Student: How does a binder grip a surface where greasy side chains sit among charges that need polar partners? That is the problem at this site on arylmalonate decarboxylase from Actinomycetes.

Target: MDIGHTPRLGLVVPPENPTAEPEYTRLAGDRLNVHTSRLPVYPGLSLRETLDKWIEALPETISRFGALDLDALVIACNASHYLLSPEGDRRACAELTERAGFPVVSSPLTILAAFEALGIDRITLVSPYEPWLTDISRVYWEAAGIAVDAVALVRANPTTYDPYLVTTEQLLEQVDALPTNDARAVLFTGTGMHTLAALRTLDVGAGPVLLSTNLASLWWALHTIAPHQRTPAHPLLQALDDRRVATERPGQAESAA

Starting minibinder: MLSKDEMIDLYSKKFIKLFVADDSGSYIYDRDNKKYNKMFDLFISYMKGDDAYDELLDYLKKL

The two are predicted to dock like this:
Amino acid sequence: MDIGHTPRLGLVVPPENPTAEPEYTRLAGDRLNVHTSRLPVYPGLSLRETLDKWIEALPETISRFGALDLDALVIACNASHYLLSPEGDRRACAELTERAGFPVVSSPLTILAAFEALGIDRITLVSPYEPWLTDISRVYWEAAGIAVDAVALVRANPTTYDPYLVTTEQLLEQVDALPTNDARAVLFTGTGMHTLAALRTLDVGAGPVLLSTNLASLWWALHTIAPHQRTPAHPLLQALDDRRVATERPGQAESAA
Amino acid sequence: MLSKDEMIDLYSKKFIKLFVADDSGSYIYDRDNKKYNKMFDLFISYMKGDDAYDELLDYLKKL
């Protein structure tokens, strides 16, 4: 594959996130070149304070790509964007897009796009975050019209919530009893929890759609900036392509009363 | 009048009072938990920009 002809995806990541870049790269294969810029470290700030600072830092962080010609950019941070609400998130991303001259989207908005493309309006949420932040994420999804029927909190440590430290084994063990009966999808949320190996293990072809943040975001990117690629996709991407909702057929819609 | 950030912080503080997890760290929001469901619905309305500020604040103060 000639790297010079491959579409370029920009990725903005939290500074200490060990997962988003490897997962995007593994999913992208030869179909996208992934280029990163990192948000600042703020020693001494709480997570809550840091999230506000990261929103403020986005224009500068994006500007660090300089003259690199990006086809689109994903902000790979869910938590800071939950605080904006879905409508606020769309407005913030539209402003960043106008400044950048290419599409800029937050990872939560790419998840909403995946839900639409897959016909999903009801999920089970798997979260490595503290309960307060997980609940705020539910507010974001519900405000966007997505019902969250069940939440499983997963932890690397029984006394703290450390999303960057959850292993595949811990994730699989802790989701074994998920109540997914009514959900059409399971969302493994956040950009920092390693999910691809767990998803490969859980994907048996017939059940709720399995999504992580990084999977949904890369899938969005492929359809946005590489829609004509015919190269075989990563198995998890192929599974999503196979479950895309067809255009609504006229004979199946009920008449409005 | 609380700012949006102050309301988020108040809501989250009250959520923690109602939060329950089992020993495995798993939990499911009980759809029959009327206090949580009401506070959650009001907060969604507030975050969507609906006219819910007074009702939400009054309800959270009672918790």

Tutor: This binder offers two helices and a strand, mixing aromatic and polar groups. Every structure and binding outcome here comes from computation, with no measurement behind it.

Student: What does the binder mutation Ile28Tyr do?

Tutor: It ranks worse than the start. On the strand, Ile28 rests against target Ala150 and Pro179. Tyrosine keeps only Pro179, and binder Arg31 loses its salt bridge to target Asp149, suggesting the ring fits poorly.

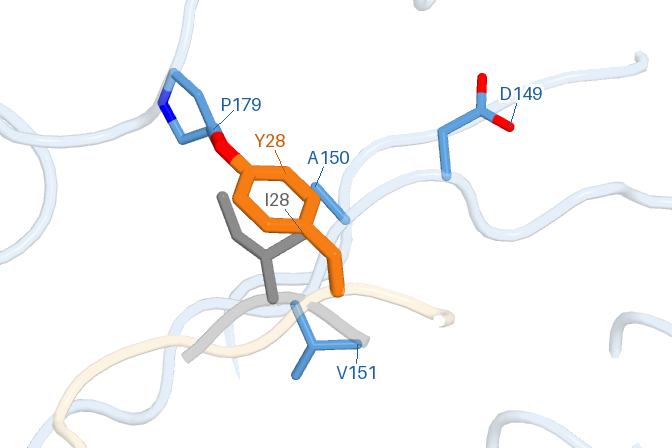
Ile28Tyr near target Ala150 and Pro179, with the old side chain gray, the new orange and target residues blue. Here and below, any dashes link polar atoms that lie close in one sampled model; the text goes by what most predictions agree on, which may be fewer bonds.

Student: And Phe40Ile, Phe43Tyr and Ile44Val together?

Tutor: Predicted affinity decreases sharply. These second-helix positions originally cover a target patch including Ile136, Val139 and Ala143. The variant has no reliable placement; lost hydrophobic coverage may be why.

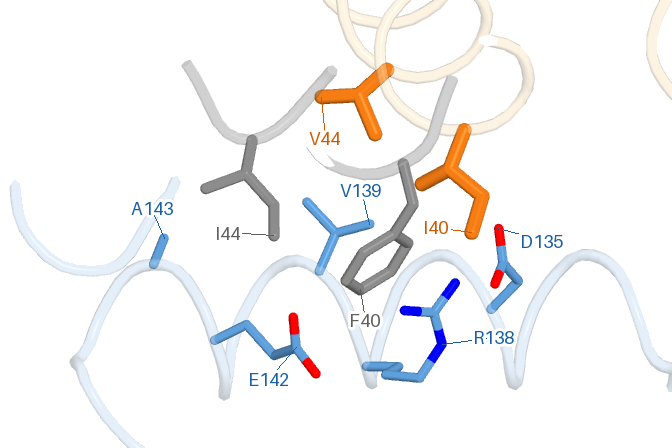
Phe40Ile and Ile44Val near target Arg138, Val139 and Glu142.

Student: What about Tyr11Asn, Tyr29Phe and Lys48Leu?

Tutor: They rank far worse. Originally, first-helix Tyr11 hydrogen-bonds to target Asp135, strand residue Tyr29 lies against Asp135, Arg138 and Val151, and binder Lys48 meets target Ala143. The new pose is uncertain, and blame cannot be divided.

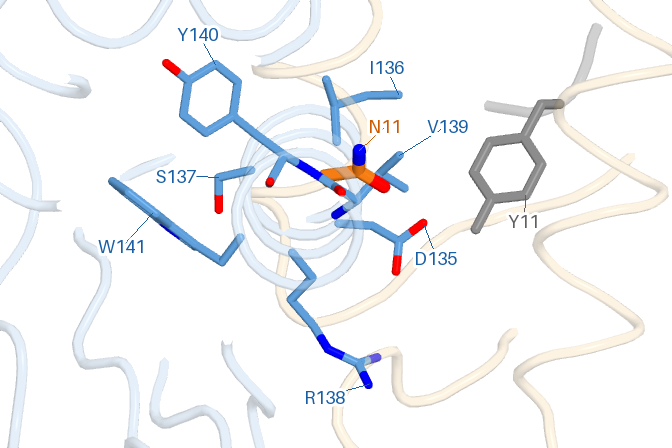
Tyr11Asn, overlaid on the earlier pose, near target Asp135 and Ile136.

Student: Tyr11Ile with Ser26Ala and Ile28Arg?

Tutor: This trial comes out far behind in the prediction. Isoleucine cannot supply Tyr11's hydrogen bond, and arginine puts charge where Ile28 meets nonpolar groups; loop residue Ser26 has little contact to lose. Without a dependable pose, these explanations stay tentative.

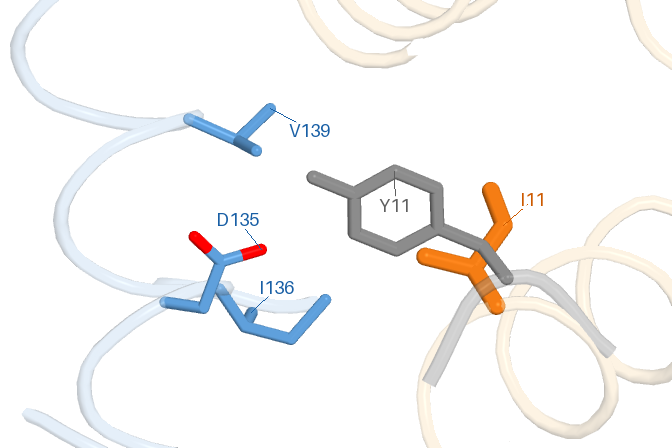
Tyr11Ile, overlaid on the earlier pose, near target Asp135, Ile136 and Val139.

Student: How do Phe15Pro, Met39Leu and Phe40Leu fare?

Tutor: They are predicted to diminish binding greatly, leaving no trustworthy pose. Binder Phe15 originally covers target Pro131, Trp132 and Asp135, while Met39 has no consistent partner. Proline may disrupt the first helix, and losing the aromatic rings may also matter.

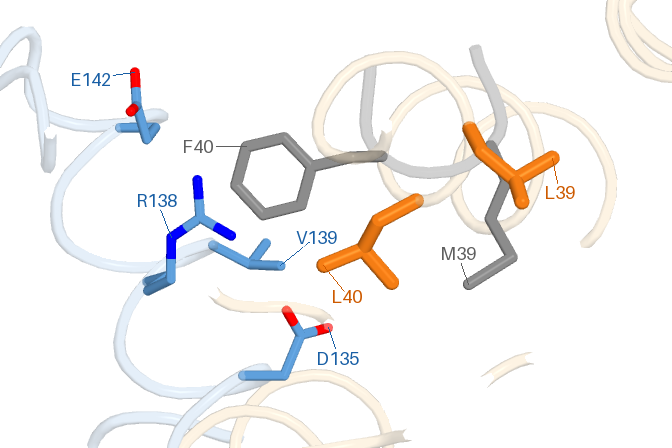
Phe40Leu and Met39Leu, overlaid on the earlier pose, with target Arg138 and Val139.

Student: What about Tyr11Met alone?

Tutor: The modelled interface deteriorates. Methionine keeps neither tyrosine's hydrogen bond to target Asp135 nor its packing against Ile136. The binder shifts, and its Asp9 loses a salt bridge to target Arg48. A ring bearing a hydrogen-bond donor seems to suit this position better.

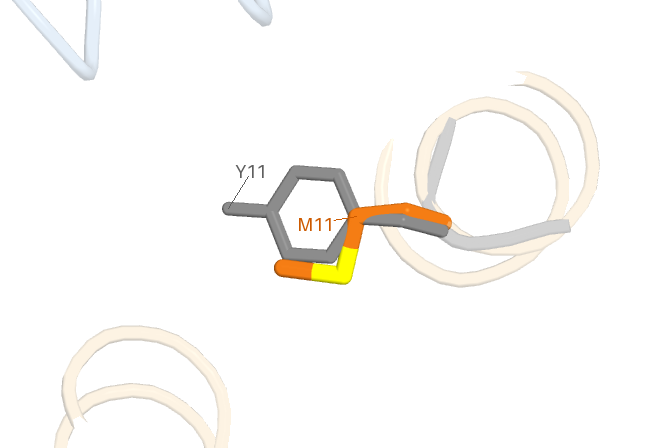
Tyr11Met, with the old binder overlaid on the new pose and no target residue near enough to draw.

Student: And Ile16Glu, Ser24Asn and Ser26Val?

Tutor: Predicted affinity increases greatly, making this the running best. Binder position 16 trades packing against target Trp132 for a hydrogen bond to Tyr161. In the loop, Val26 nestles against target Ala152 and Gln174, where serine only grazes the surface, and Asn24 brushes Glu173 and Gln174. The pose also shifts, bringing binder Ile8 onto Trp132, so no mutation earns sole credit.

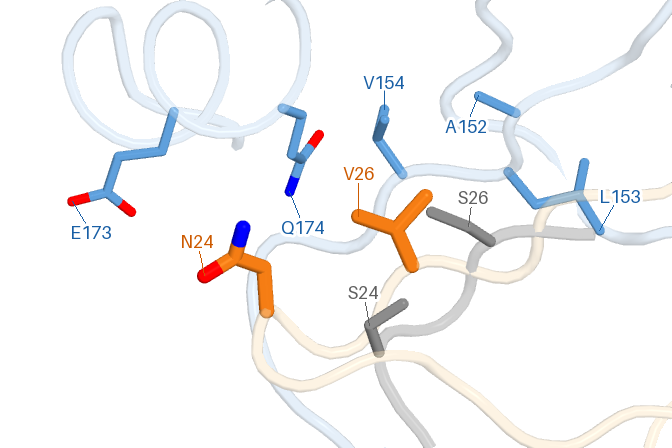
Ser26Val and Ser24Asn near target Ala152, Glu173 and Gln174.

Student: From there, what do Asn24Arg, Phe43Trp and Lys48Val do?

Tutor: The prediction is essentially unchanged, so they are not kept. Arg24 gains hydrogen bonds to the target backbone at Glu173 and Gln174. Trp43 bonds to the backbone of target Trp132 but loses Ile136, and Val48 loses lysine's faint contact. Extra hydrogen bonds may merely repay the cost of displacing water.

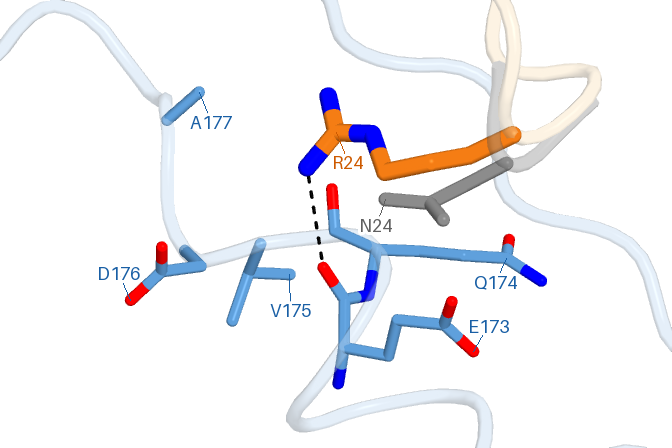
Asn24Arg near target Glu173 and Gln174.

Student: Ile8Glu, Phe15Tyr and Glu16Ile?

Tutor: These rank far worse, with no convincing pose. Ile16 cannot make glutamate's bond to target Tyr161, and Tyr15 adds a hydroxyl where phenylalanine meets Pro131 and Leu153. Glu8 puts charge where isoleucine lies against target Arg48 and Trp132. Any could contribute.

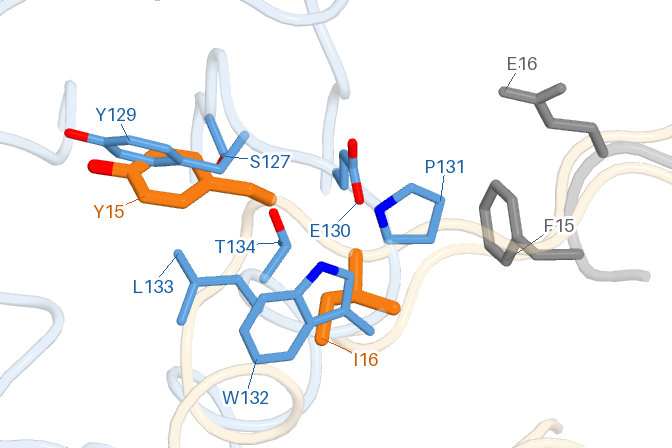
Phe15Tyr and Glu16Ile, overlaid on the earlier pose, near target Pro131 and Trp132.

Student: What happens with Tyr29Lys?

Tutor: The modelled interface deteriorates badly. In the running best, Tyr29 hydrogen-bonds to target Asp135, pairs backbone to backbone with Val151, and covers Val151 and Leu153. Lysine holds none of these contacts, and binder Tyr27 also loses Leu153. A flexible, charged chain apparently cannot replace the flat ring.

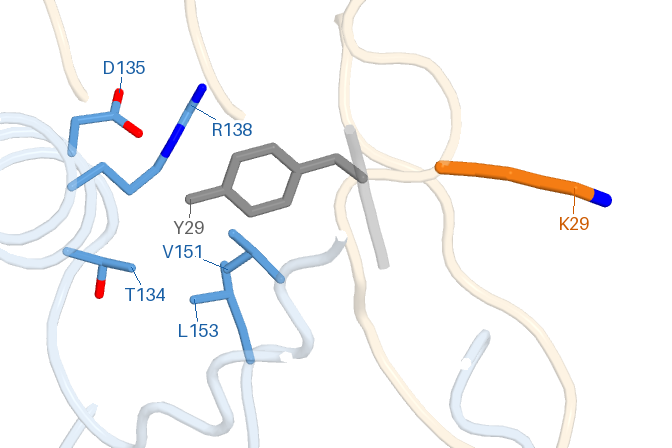
Tyr29Lys near target Asp135, Val151 and Leu153.

Student: And Ser12Met?

Tutor: It comes out far behind in the prediction. On the first helix, Ser12 sits against target Pro131. Methionine instead reaches target Arg48 and Trp132, and the binder shifts, its Ile8 leaving Trp132. The longer side chain may not fit the earlier arrangement.

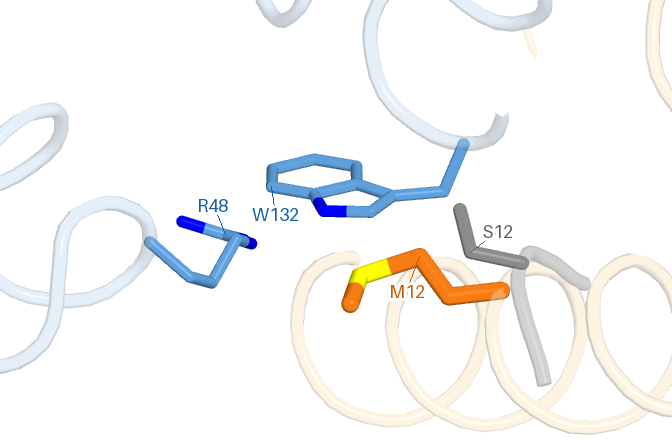
Ser12Met near target Arg48 and Trp132, with the old binder overlaid on the new pose.

Student: And Ser12Asp?

Tutor: It is predicted to boost binding and joins the running best. Aspartate keeps serine's contact with target Pro131, adds packing against Trp132 and hydrogen-bonds to that residue's backbone. A short acceptor plausibly suits this spot because backbone NH groups near a helix's start often lack partners.

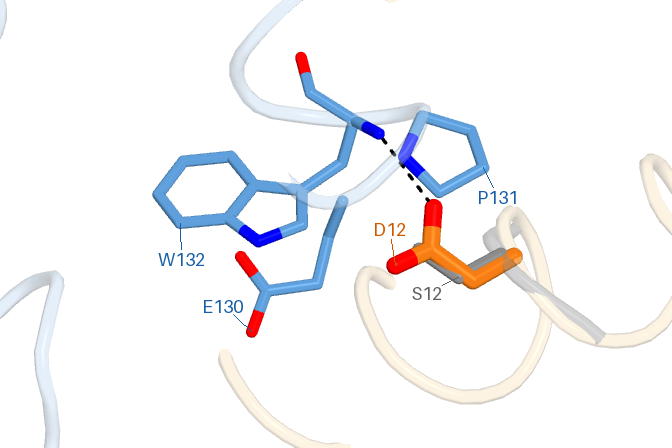
Ser12Asp near target Glu130, Pro131 and Trp132.

Student: How about Asp12Ser, Asn24Ser and Tyr29Glu?

Tutor: Predicted affinity decreases steeply, and the pose becomes unreliable. This undoes the favorable Asp12, alters Asn24 where it meets target Gln174, and replaces Tyr29 with an acid that target Asp135 might repel.

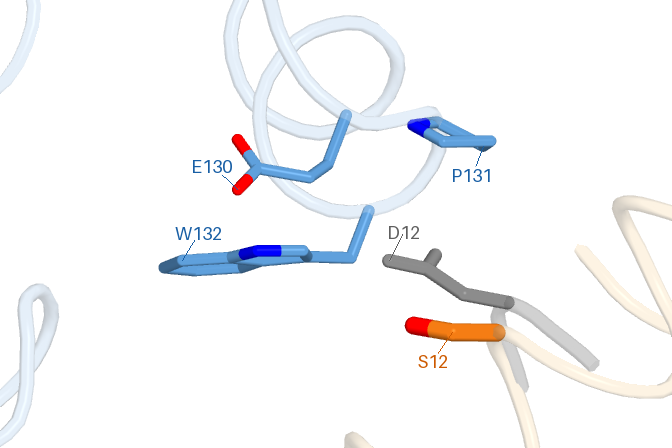
Asp12Ser, overlaid on the earlier pose, near target Pro131 and Trp132.

Student: What does Tyr11Trp do?

Tutor: It ranks worse. Like tyrosine, tryptophan touches target Trp132 and hydrogen-bonds to Asp135, so its own contacts do not explain the result. Elsewhere, binder Arg31 gains a salt bridge to target Asp149, but Tyr36 loses its bond to Asp135, and Val26 and Phe43 lose some packing. The larger ring may unsettle the wider fit.

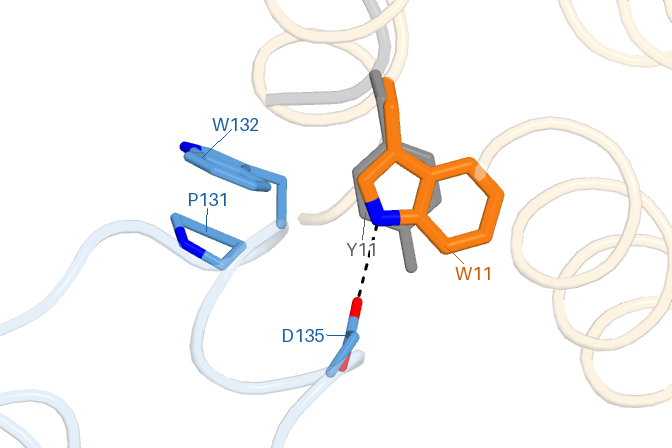
Tyr11Trp near target Trp132 and Asp135.

Student: And Asp5Pro, Phe15Glu and Tyr29Gln?

Tutor: They are predicted to diminish binding severely. Binder Asp5 otherwise hydrogen-bonds to target Ser46 and forms a salt bridge with Arg48. Proline removes that carboxylate, while the other mutations strip away rings covering target Leu153. No credible pose emerges, and the effects cannot be separated.

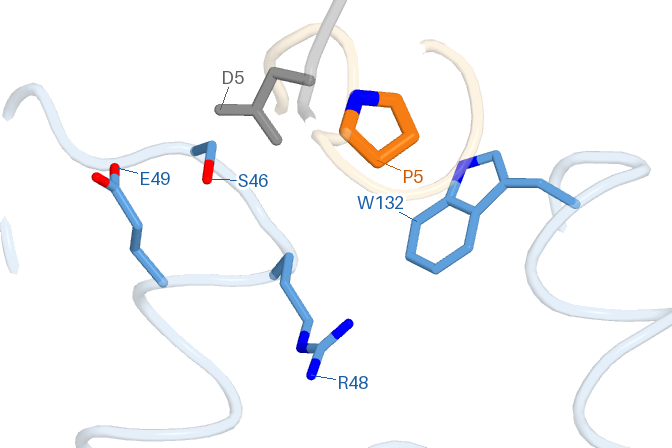
Asp5Pro near target Ser46, Arg48 and Glu49.

Student: Which design is best overall?

Tutor: The one carrying Ser12Asp, Ile16Glu, Ser24Asn and Ser26Val. It ranks far better than the start, with a confidently predicted interface.

Its sequence: MLSKDEMIDLYDKKFEKLFVADDNGVYIYDRDNKKYNKMFDLFISYMKGDDAYDELLDYLKKL

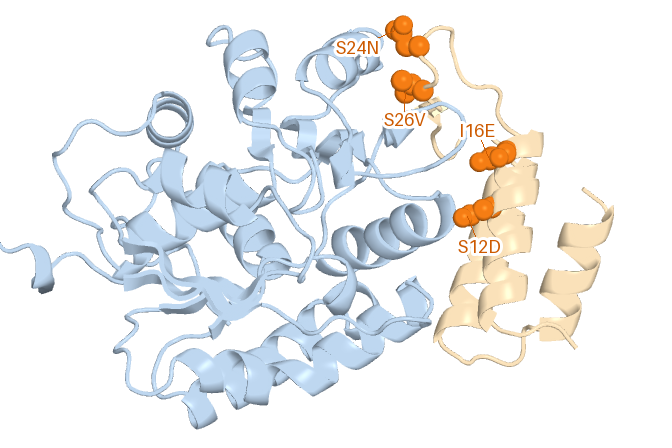
The final complex, with the target pale blue, the binder pale orange and side chains differing from the start as orange spheres.

Student: So what does this target want from a binder?

Tutor: The predictions favor hydrophobic coverage with well-placed polar groups. Binder tyrosines 11, 29 and 36 hydrogen-bond to target Asp135, and a short acceptor, Asp12, meets the backbone of target Trp132. Binder Phe15, Tyr27 and Tyr29 cover target Leu153, while nonpolar Ile8, Phe40, Phe43, Ile44 and Met47 share the target's Trp132, Ile136 and Val139. At the edges, binder Asp5 and Arg31 pair with target Arg48 and Glu142. Binder Glu16, Asn24 and Val26 are supported only as a group.

The predictions disfavor methionine or tryptophan at binder position 11, methionine at 12, tyrosine at 28 and lysine at 29. Combined mutations also suggest, less firmly, avoiding proline in the first helix and the loss of aromatic packing at positions 15 and 40.